Interviewer: The target is DNA polymerase III subunit chi from Alphaproteobacteria: MTTRVDFYQLSCDPVDVTVAKLARKVLQAGERLLVVSADEAQRSHLSKVLWEQGGAAFLANGMAGGAHETRQPILLSEGSAAPNDARMALIADGRWREEALGFDRVLLLFDATQRDAAAELWRRFAKDETIDNRINKQDENGAWREGA

The starting minibinder is: MKTEKEKIKEVILLLKAAIYSGYPGNPSPEIIEKIFKEVMEKIKKYKLEKFKKVLELVMEGKPEEAEKLLEKLISE

Predicted complex (target, then binder):
């Protein structure tokens, strides 16, 4: 059984813009998403950003533990349980959680202050045949590209 | 320049937002109003009339029926 882990190195776009872009792609593919952060203020901010869009898309979401959590296409949580049956998790606070390996695909977002921890995790995953790790970086135009 | 497929995906996401806006953790009434205006506008602009019934079911207070119909239309 293989878990895919996509590393997203934050640069041009802040975390909230990046989460919105990735979540849009996930929902456009017909998938559900669990968005993970230990920070309640971040979870509240991300919920607002996902709902609040001029023009293109309003991304439906709710908090884990809520009354209709099983129906939400995006759940925001401090933990790794996905009662909405999400097979994809997005880690928005850069703090790796081993329970995330229970998902088919994990999107790990990290900033410059977390680069050393992410590099250590990358090297660990590169040795693990059950993990398919990828890295993504923004180019000078802001487009996300799979890098080397 | 949007393809037909891209227009349909945009409308589907807006309809999902309309359906789920009625659940706890939903956005402000102002955002809900914007969602409904946007989906109505895009259905008309893109001539995607087959999706109009989904929105009508949401407006009738039948979001579960709207969700089932949307899933059926997507699979076609």
């Amino acid at each position: 059984m293989t878990t895919r882990v996509d590393f997203y190195q934050l640069s041009c776009d802040p975390v909230d813009v990046t989460v919105a872009k990735l979540a849009r792609k996930v929902l456009q593919a017909g998938e559900r998403l669990l968005v993970v952060s230990a920070d309640e203020a971040q979870r509240s901010h991300l919920s607002k950003v996902l709902w609040e869009q001029g023009g293109a898309a309003f991304l439906a979401n709710g908090m884990a533990g809520g009354a209709h959590e099983t129906r939400q296409p995006i759940l925001l949580s401090e933990g790794s349980a996905a009662p909405n049956d999400a097979r994809m998790a997005l880690i928005a606070d850069g703090r790796w959680r081993e329970e995330a390996l229970g998902f088919d695909r994990v999107l790990l977002l990290f900033d410059a202050t977390q680069r050393d921890a992410a590099a250590e995790l990358w090297r660990r995953f590169a040795k693990d045949e059950t993990i398919d790790n990828r890295i993504n970086k923004q180019d000078e135009n802001g487009a996300w590209r799979e890098g080397a | 320049m949007k393809t037909e497929k891209e227009k349909i995906k945009e409308v589907i996401l807006l309809l999902k937002a309309a359906i789920y806006s009625g659940y706890p953790g939903n956005p402000s009434p102002e955002i809900i109003e914007k969602i409904f205006k946007e989906v109505m506008e895009k259905i008309k602009k893109y001539k995607l009339e087959k999706f109009k019934k989904v929105l009508e079911l949401v407006m009738e207070g039948k979001p579960e029926e709207a969700e089932k119909l949307l899933e059926k239309l997507i699979s076609e």

Designer: All structures and binding outcomes here are computed predictions, with no experiments behind them.

Interviewer: Is Ser21Thr+Lys47Met worth making in the binder?

Designer: Probably not; binding is predicted to fall relative to the start. The binder's loop residue Ser21 rests against target Trp51, while its Lys47 has no steady contact. The mutant cannot be placed reliably on the target. Threonine's extra methyl may crowd the tryptophan, but neither mutation is isolated.

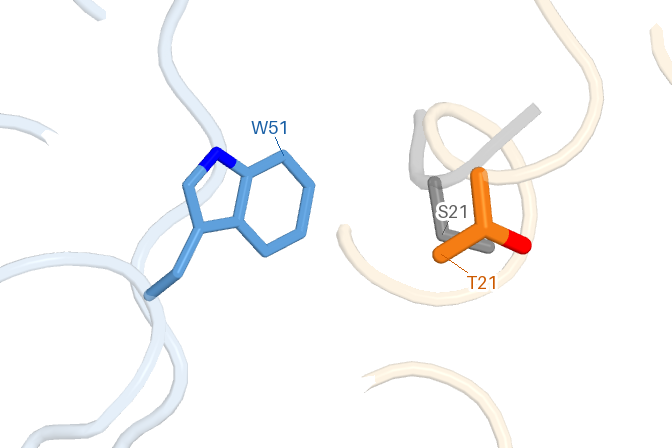
Ser21Thr is shown by target Trp51, with the old side chain gray, the new one orange and the target residue blue. Throughout, dashed lines are the polar contacts of just the one model drawn; a bond that most other predictions lack is treated as absent in the text.

Interviewer: Does Leu13Glu+Tyr23Asn damage the interface?

Designer: Yes, predicted binding suffers badly. Binder Leu13, in helix 1, lies against target Arg24, Leu27 and Gln28, and binder Tyr23 against target His68 and Arg71. No convincing complex emerges afterward. Putting a charge beside the target's leucine is plausibly costly, as is losing the ring.

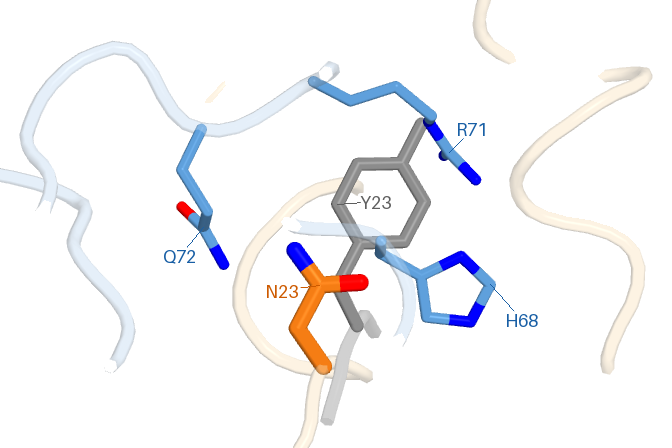
Tyr23Asn is shown with target His68, Arg71 and Gln72.

Interviewer: Tell me plainly whether Tyr20Arg+Asn26Ser helps or harms.

Designer: It harms predicted binding greatly. Binder Tyr20, in helix 1, contacts target Ala60, Arg71 and Pro73, whereas binder Asn26 only grazes target Trp51. The mutant's placement is uncertain. I suspect that trading the ring for a positive charge suits the target's arginine poorly.

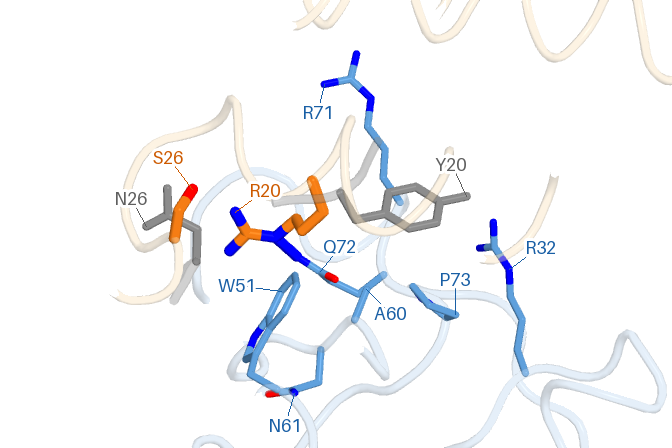
Tyr20Arg+Asn26Ser appears with target Trp51, Ala60, Arg71 and Pro73.

Interviewer: Will Tyr23Leu+Pro24Asp let the binder engage more strongly?

Designer: Yes, more strongly by prediction, and it becomes the running best. Both loop positions still touch target His68, though Leu23 gives up the tyrosine's contact with target Arg71. Aspartate may suit this histidine and arginine patch, or removing proline may relax the loop. Neither mutation can take sole credit.

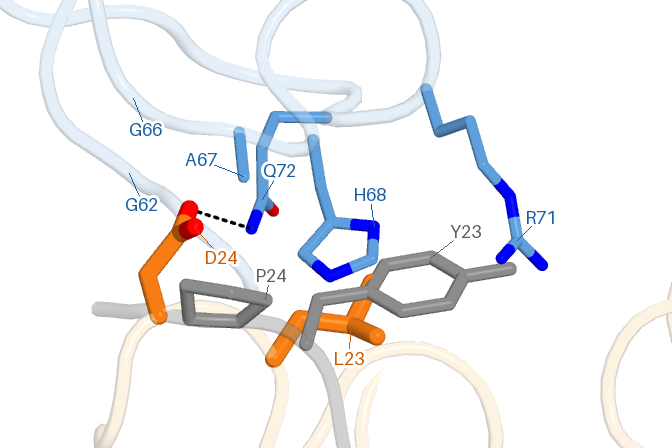
Tyr23Leu+Pro24Asp is drawn with target Ala67, His68, Arg71 and Gln72.

Interviewer: Is Lys9Tyr+Leu23Phe affinity-enhancing, affinity-reducing or neutral?

Designer: Affinity-reducing, as modelled. Binder Tyr9 leans on target Gln28, which lysine only brushes. Binder Phe23 adds target Arg71 to its His68 contact, and binder Asp24 gains a hydrogen bond to that histidine's backbone. These added contacts don't explain the decline.

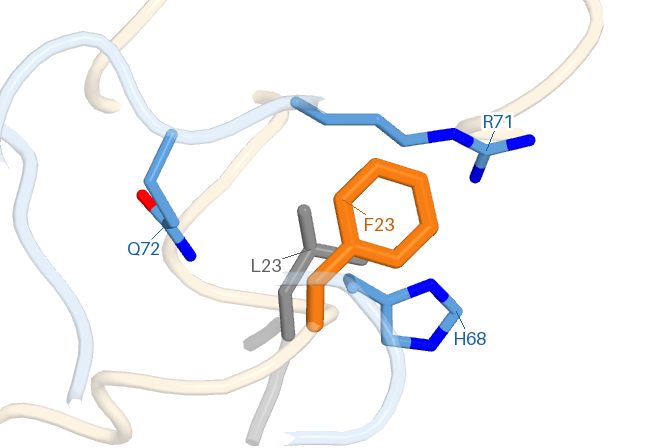
Leu23Phe is shown with target His68, Arg71 and Gln72.

Interviewer: What does Ala17Glu+Glu64Gln do to binding?

Designer: Decline, predicted to be steep. Binder Ala17, in helix 1, sits against target Phe58, and binder Glu64, in helix 4, forms a salt bridge with target Arg71. The mutant has no dependable bound arrangement. A larger, charged side chain probably fits poorly against the phenyl ring, and glutamine cannot keep a salt bridge.

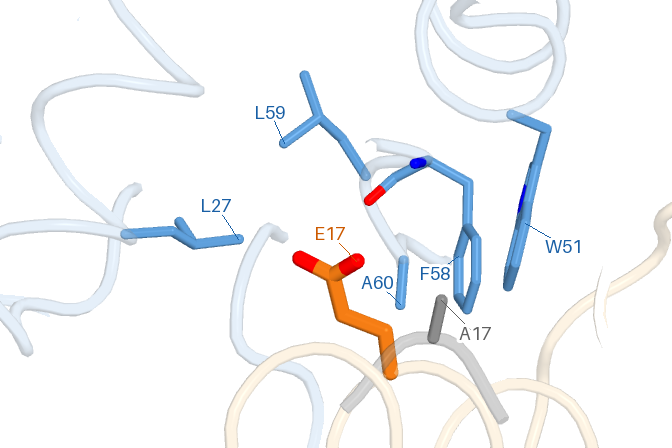
Ala17Glu appears with target Leu27, Trp51, Phe58, Leu59 and Ala60.

Interviewer: What about Tyr20Gln+Ile35Ala? Worth it?

Designer: Probably not; predicted binding falls sharply. The binder loses both the ring facing target Ala60, Arg71 and Pro73 and the helix 2 isoleucine covering target Trp51 and Phe58. The new contacts are uncertain, but shedding nonpolar surface in both places is a plausible cause.

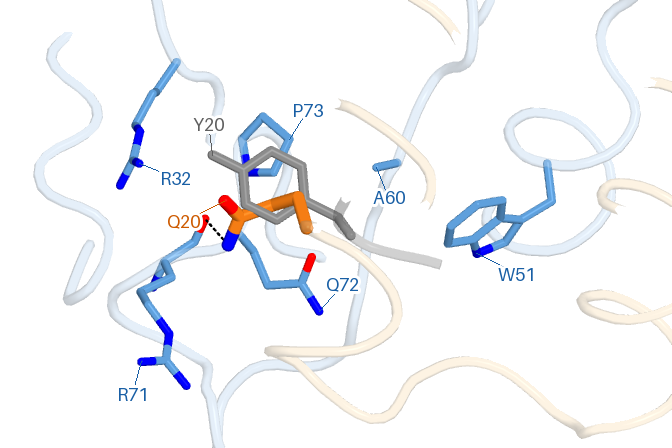
Tyr20Gln is drawn with target Ala60, Arg71, Gln72 and Pro73.

Interviewer: Can you tell me whether Lys9Ala+Leu13Ile damages the interface?

Designer: It doesn't; binding is expected to benefit, and both mutations join the running best. Binder position 9 still skims target Gln28, position 13 still meets target Leu27 and Gln28, and binder Glu38 gains contact with target Phe58. Helix 1 may seat better, though such similar contacts leave the cause unclear.

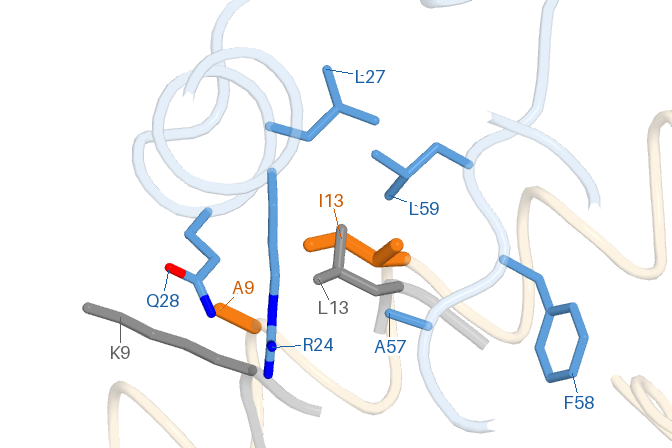
Lys9Ala+Leu13Ile is shown with target Arg24, Leu27, Gln28 and Phe58.

Interviewer: Does Ile8Lys+Ile12Phe help or harm?

Designer: It harms predicted binding. Neither position in the binder's helix 1 steadily touches the target, before or after, so the contacts offer no explanation. The isoleucines might support the binder's own fold.

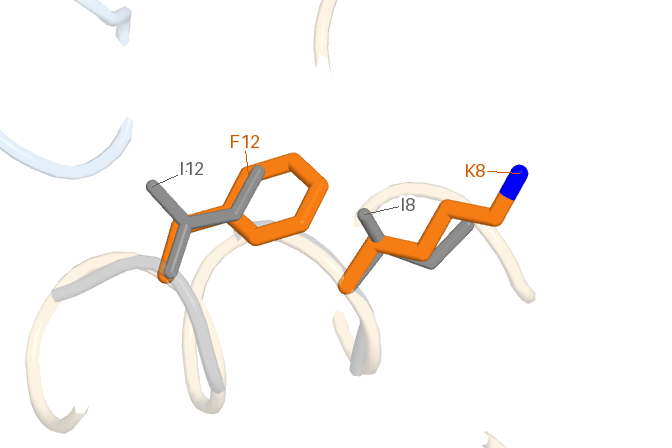
Ile8Lys+Ile12Phe is shown, with no target residue near enough to draw.

Interviewer: Will Tyr20Gln+Asp24Asn make the binder hold more strongly?

Designer: No, much less strongly, the prediction says. Binder Gln20 touches target Trp51 and Ala60 and hydrogen-bonds to target Gln72 and the Arg71 backbone, but loses tyrosine's packing against Arg71 and Pro73. Binder Lys16 now reaches that proline, while binder Asn24 loses aspartate's faint contacts around target His68. The hydrogen bonds apparently cannot make up for removing both ring and charge.

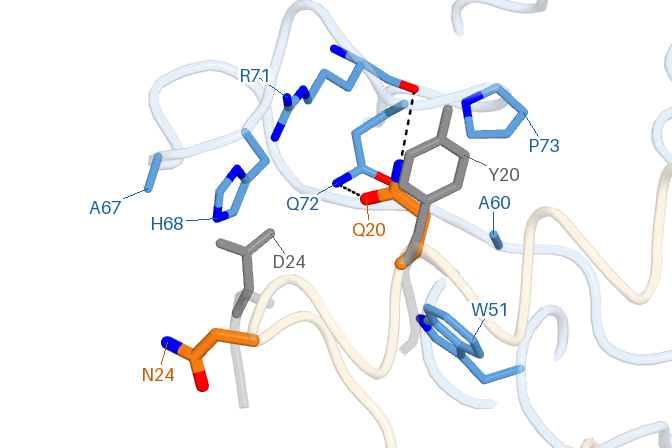
Tyr20Gln+Asp24Asn appears with target Trp51, Ala60, His68, Arg71, Gln72 and Pro73.

Interviewer: How would you classify Ala9Ser+Asp24Pro for affinity?

Designer: Strongly affinity-reducing, by prediction. Binder Ser9 turns a glancing contact with target Gln28 into a hydrogen bond to its backbone. Binder Pro24 only brushes target His68, losing aspartate's light contacts with target Gly62, Ala67 and Gln72, and binder Ser21 leaves target Trp51. Proline may bend the loop unfavorably, although the serine could contribute.

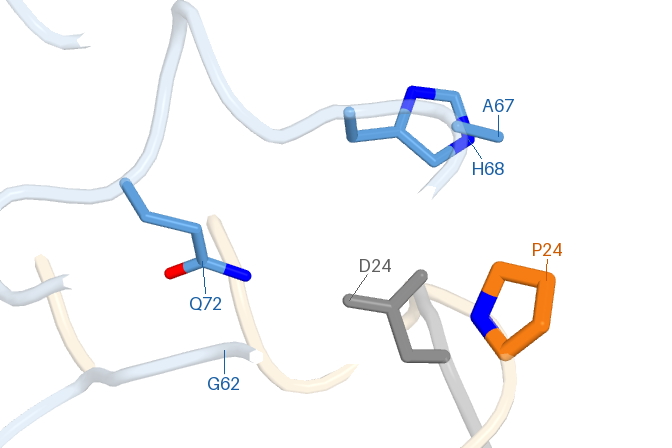
Asp24Pro is drawn with target Gly62, Ala67, His68 and Gln72.

Interviewer: Give me a word for the effect of Ser21Phe+Ile31Lys.

Designer: Decline, and a large one as computed. Binder Ser21 adjoins target Trp51, and binder Ile31, in helix 2, lies across target Glu52 and Phe58. No reliable complex follows. Lysine could in principle pair with the glutamate, but probably covers the ring poorly, and phenylalanine may overfill the serine's space.

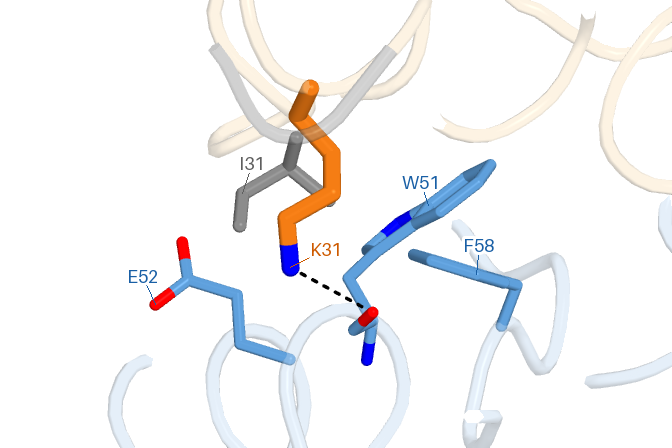
Ile31Lys is shown with target Trp51, Glu52 and Phe58.

Interviewer: Would Ile31Tyr+Glu67Asp be worthwhile?

Designer: Probably not; a large loss of binding is predicted, with no trustworthy placement. Tyrosine may be too bulky where binder Ile31 meets target Glu52 and Phe58. Shortening binder Glu67, in helix 4, could also put its salt bridge with target Arg71 out of reach.

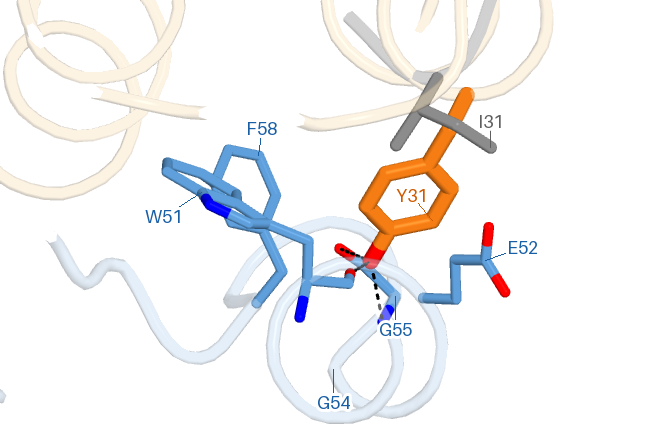
Ile31Tyr appears with target Trp51, Glu52 and Phe58.

Interviewer: Is the interface damaged by Ile13Thr+Ala17Tyr?

Designer: Yes, binding is expected to suffer severely, and the bound arrangement becomes uncertain. Threonine offers less nonpolar surface where binder Ile13 meets target Leu27 and Gln28. Tyrosine, like glutamate earlier, may be too large for the space binder Ala17 occupies against target Phe58.

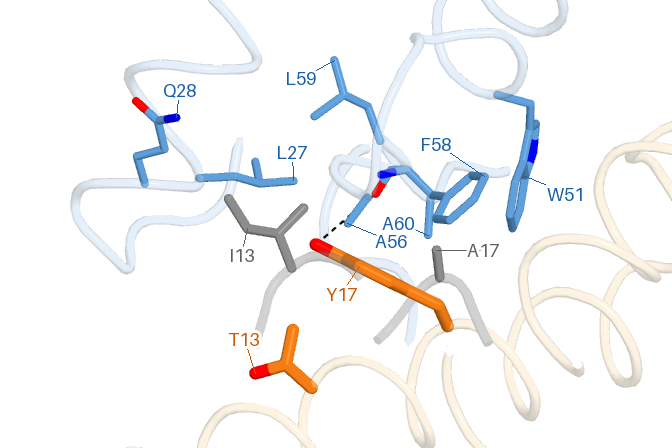
Ile13Thr+Ala17Tyr is drawn with target Leu27, Gln28, Trp51 and Phe58.

Interviewer: Plainly, does Ile13Leu+Asp24Pro help or harm?

Designer: It harms modelled binding greatly. Both mutations restore starting residues. Binder Leu13 keeps target Leu27 and Gln28 and adds Leu59, while binder Pro24 presses on target His68, which aspartate only skims. However, binder Ser21 loses target Trp51, and binder Glu38 loses target Phe58. Both designs restoring Pro24 lose that tryptophan contact, which casts suspicion on proline without isolating it.

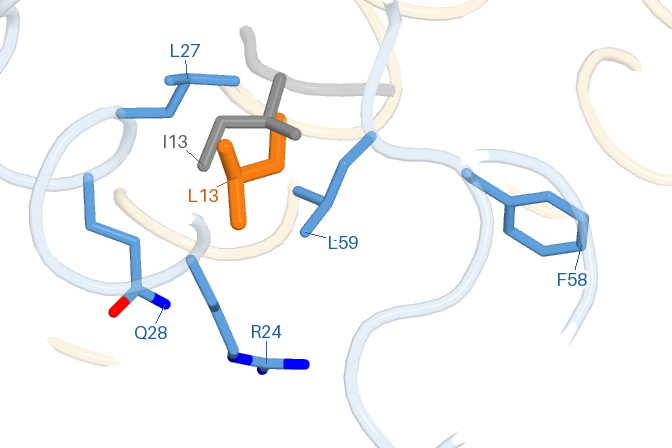
Ile13Leu is shown with target Leu27, Gln28, Phe58 and Leu59.

Interviewer: Will Glu10Asp+Asn26Gln give stronger engagement?

Designer: Yes, stronger binding is predicted, making this the running best. In helix 1, binder Glu10 has no steady contact, but Asp10 forms a salt bridge with target Arg24 and a hydrogen bond to target Gln28. In the loop, binder Gln26 keeps asparagine's contact with target Trp51 and adds a hydrogen bond to target Ser47.

Binder Ala9 and Tyr20 also settle against target Gln28 and Gln72, respectively, though binder Ser21 leaves the tryptophan. The shorter acid and longer amide may each line up better with their partners, but their contributions can't be separated.

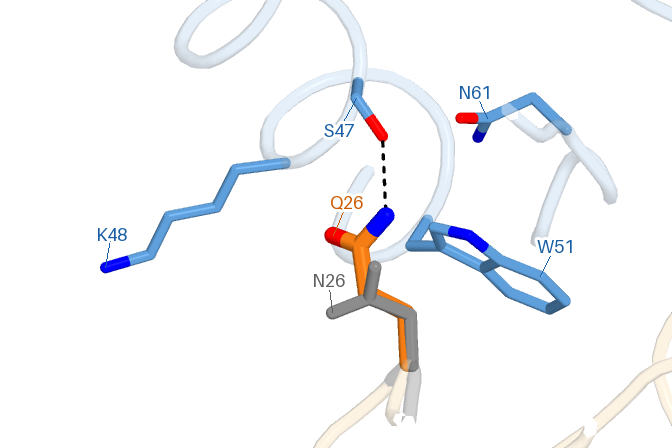
Asn26Gln appears with target Ser47, Lys48, Trp51 and Asn61.

Interviewer: Does Ile13Tyr+Tyr20Leu enhance affinity, reduce it or leave it alone?

Designer: It greatly reduces predicted affinity. Binder position 13 abandons target Leu27 and Gln28 to touch target Phe58 and hydrogen-bond to its backbone. Binder Leu20 retains target Ala60, Arg71 and Pro73, but loses Gln72 and tyrosine's hydrogen bond to the Arg71 backbone. Binder Asp10 also loses its salt bridge and binder Ala9 its contact with target Gln28, suggesting that helix 1 shifts.

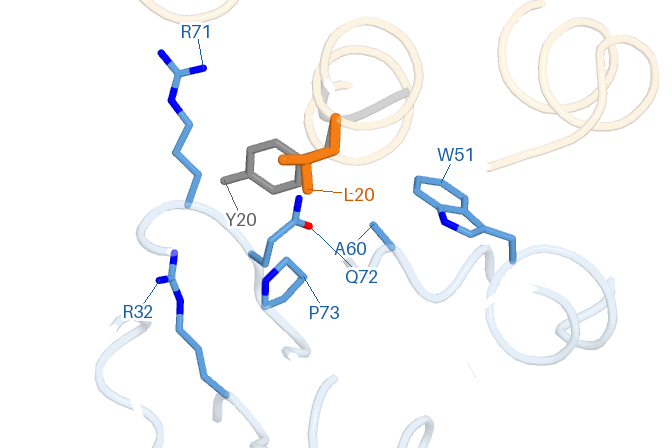
Tyr20Leu is drawn with target Ala60, Arg71, Gln72 and Pro73.

Interviewer: Sum up Asp10Glu+Gln26Pro.

Designer: Decline, according to the prediction. Binder Glu10 loses aspartate's links to target Arg24 and Gln28. Binder Pro26 still touches target Trp51 but lacks glutamine's hydrogen bond to target Ser47. Contacts gained elsewhere, including binder Asp24 against target His68, apparently don't compensate.

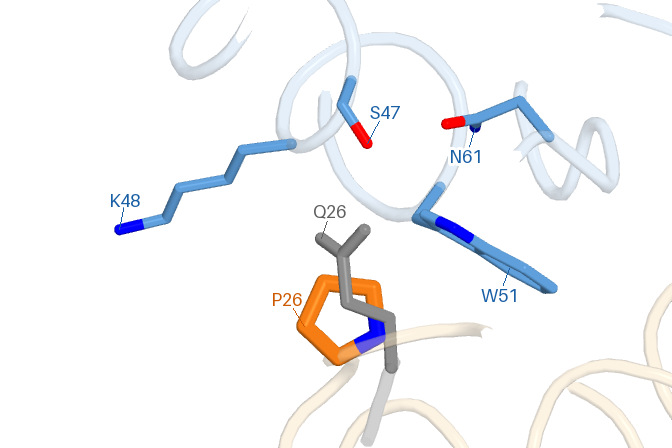
Gln26Pro is shown with target Ser47, Lys48, Trp51 and Asn61.

Interviewer: Is Asp24Leu+Gln26Asp worth making?

Designer: Probably not; binding is predicted to drop steeply. Binder Leu24 contacts target His68 more fully than aspartate does, but binder Asp26 loses the bond to target Ser47 and only grazes target Trp51. Binder Tyr20 also loses target Gln72. A short, charged side chain may suit the tryptophan poorly, and removing the binder's Asp24 may matter too.

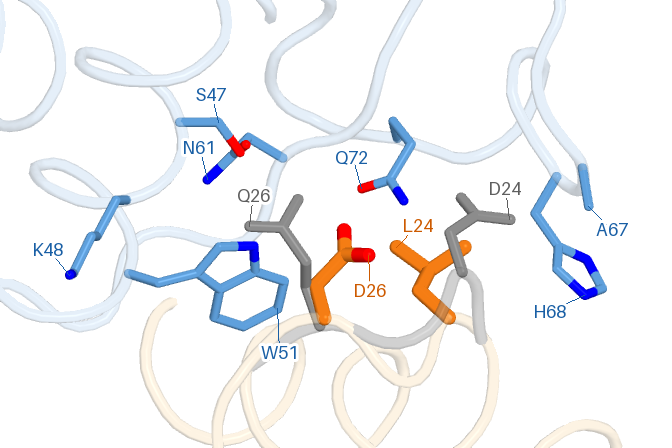
Asp24Leu+Gln26Asp appears with target Ser47, Trp51, His68 and Gln72.

Interviewer: Which design is best overall?

Designer: The one carrying Lys9Ala+Glu10Asp+Leu13Ile+Tyr23Leu+Pro24Asp+Asn26Gln. It is predicted to bind far better than the start, with a confidently modelled interface, although binder Lys2 sits near the like charge of target Arg24.

Its sequence is: MKTEKEKIADVIILLKAAIYSGLDGQPSPEIIEKIFKEVMEKIKKYKLEKFKKVLELVMEGKPEEAEKLLEKLISE

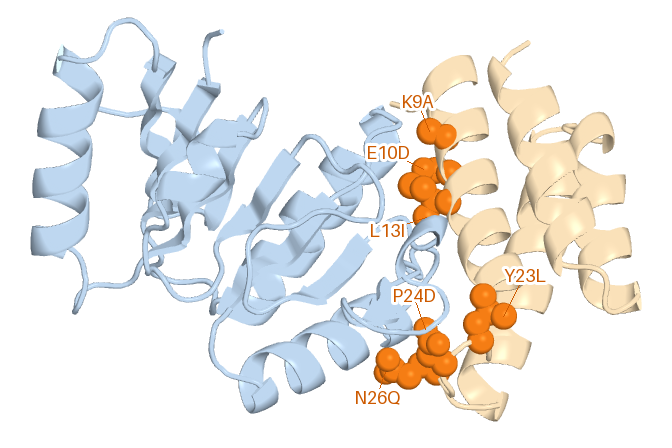
The whole complex shows the target in pale blue, the binder in pale orange and the side chains that differ from the start as orange spheres.

Interviewer: So what does this target want from a binder?

Designer: The predictions favor nonpolar cover for target Trp51 and Phe58, supplied by binder Leu14, Pro27, Ile31, Ile35 and a small Ala17, with binder Ile13 against target Leu27. They favor tyrosine at binder position 20, where it both packs into the target patch of Ala60, Arg71, Gln72 and Pro73 and hydrogen-bonds to the backbone.

Around that core, they favor polar side chains of suitable reach: binder Asp10 for target Arg24 and Gln28, binder Gln26 for target Ser47 and Trp51, and binder Glu67 for target Arg71. Near target His68, binder Leu23 with Asp24 fares best, despite the aspartate's faint contacts.

Because the mutations come in pairs, each preference is an inference. Still, the predictions argue against charge or extra bulk at binder positions 13, 17 and 31, enlarging its Ser21, and replacing its Tyr20 or Asp24. An added contact alone is no assurance of better predicted binding.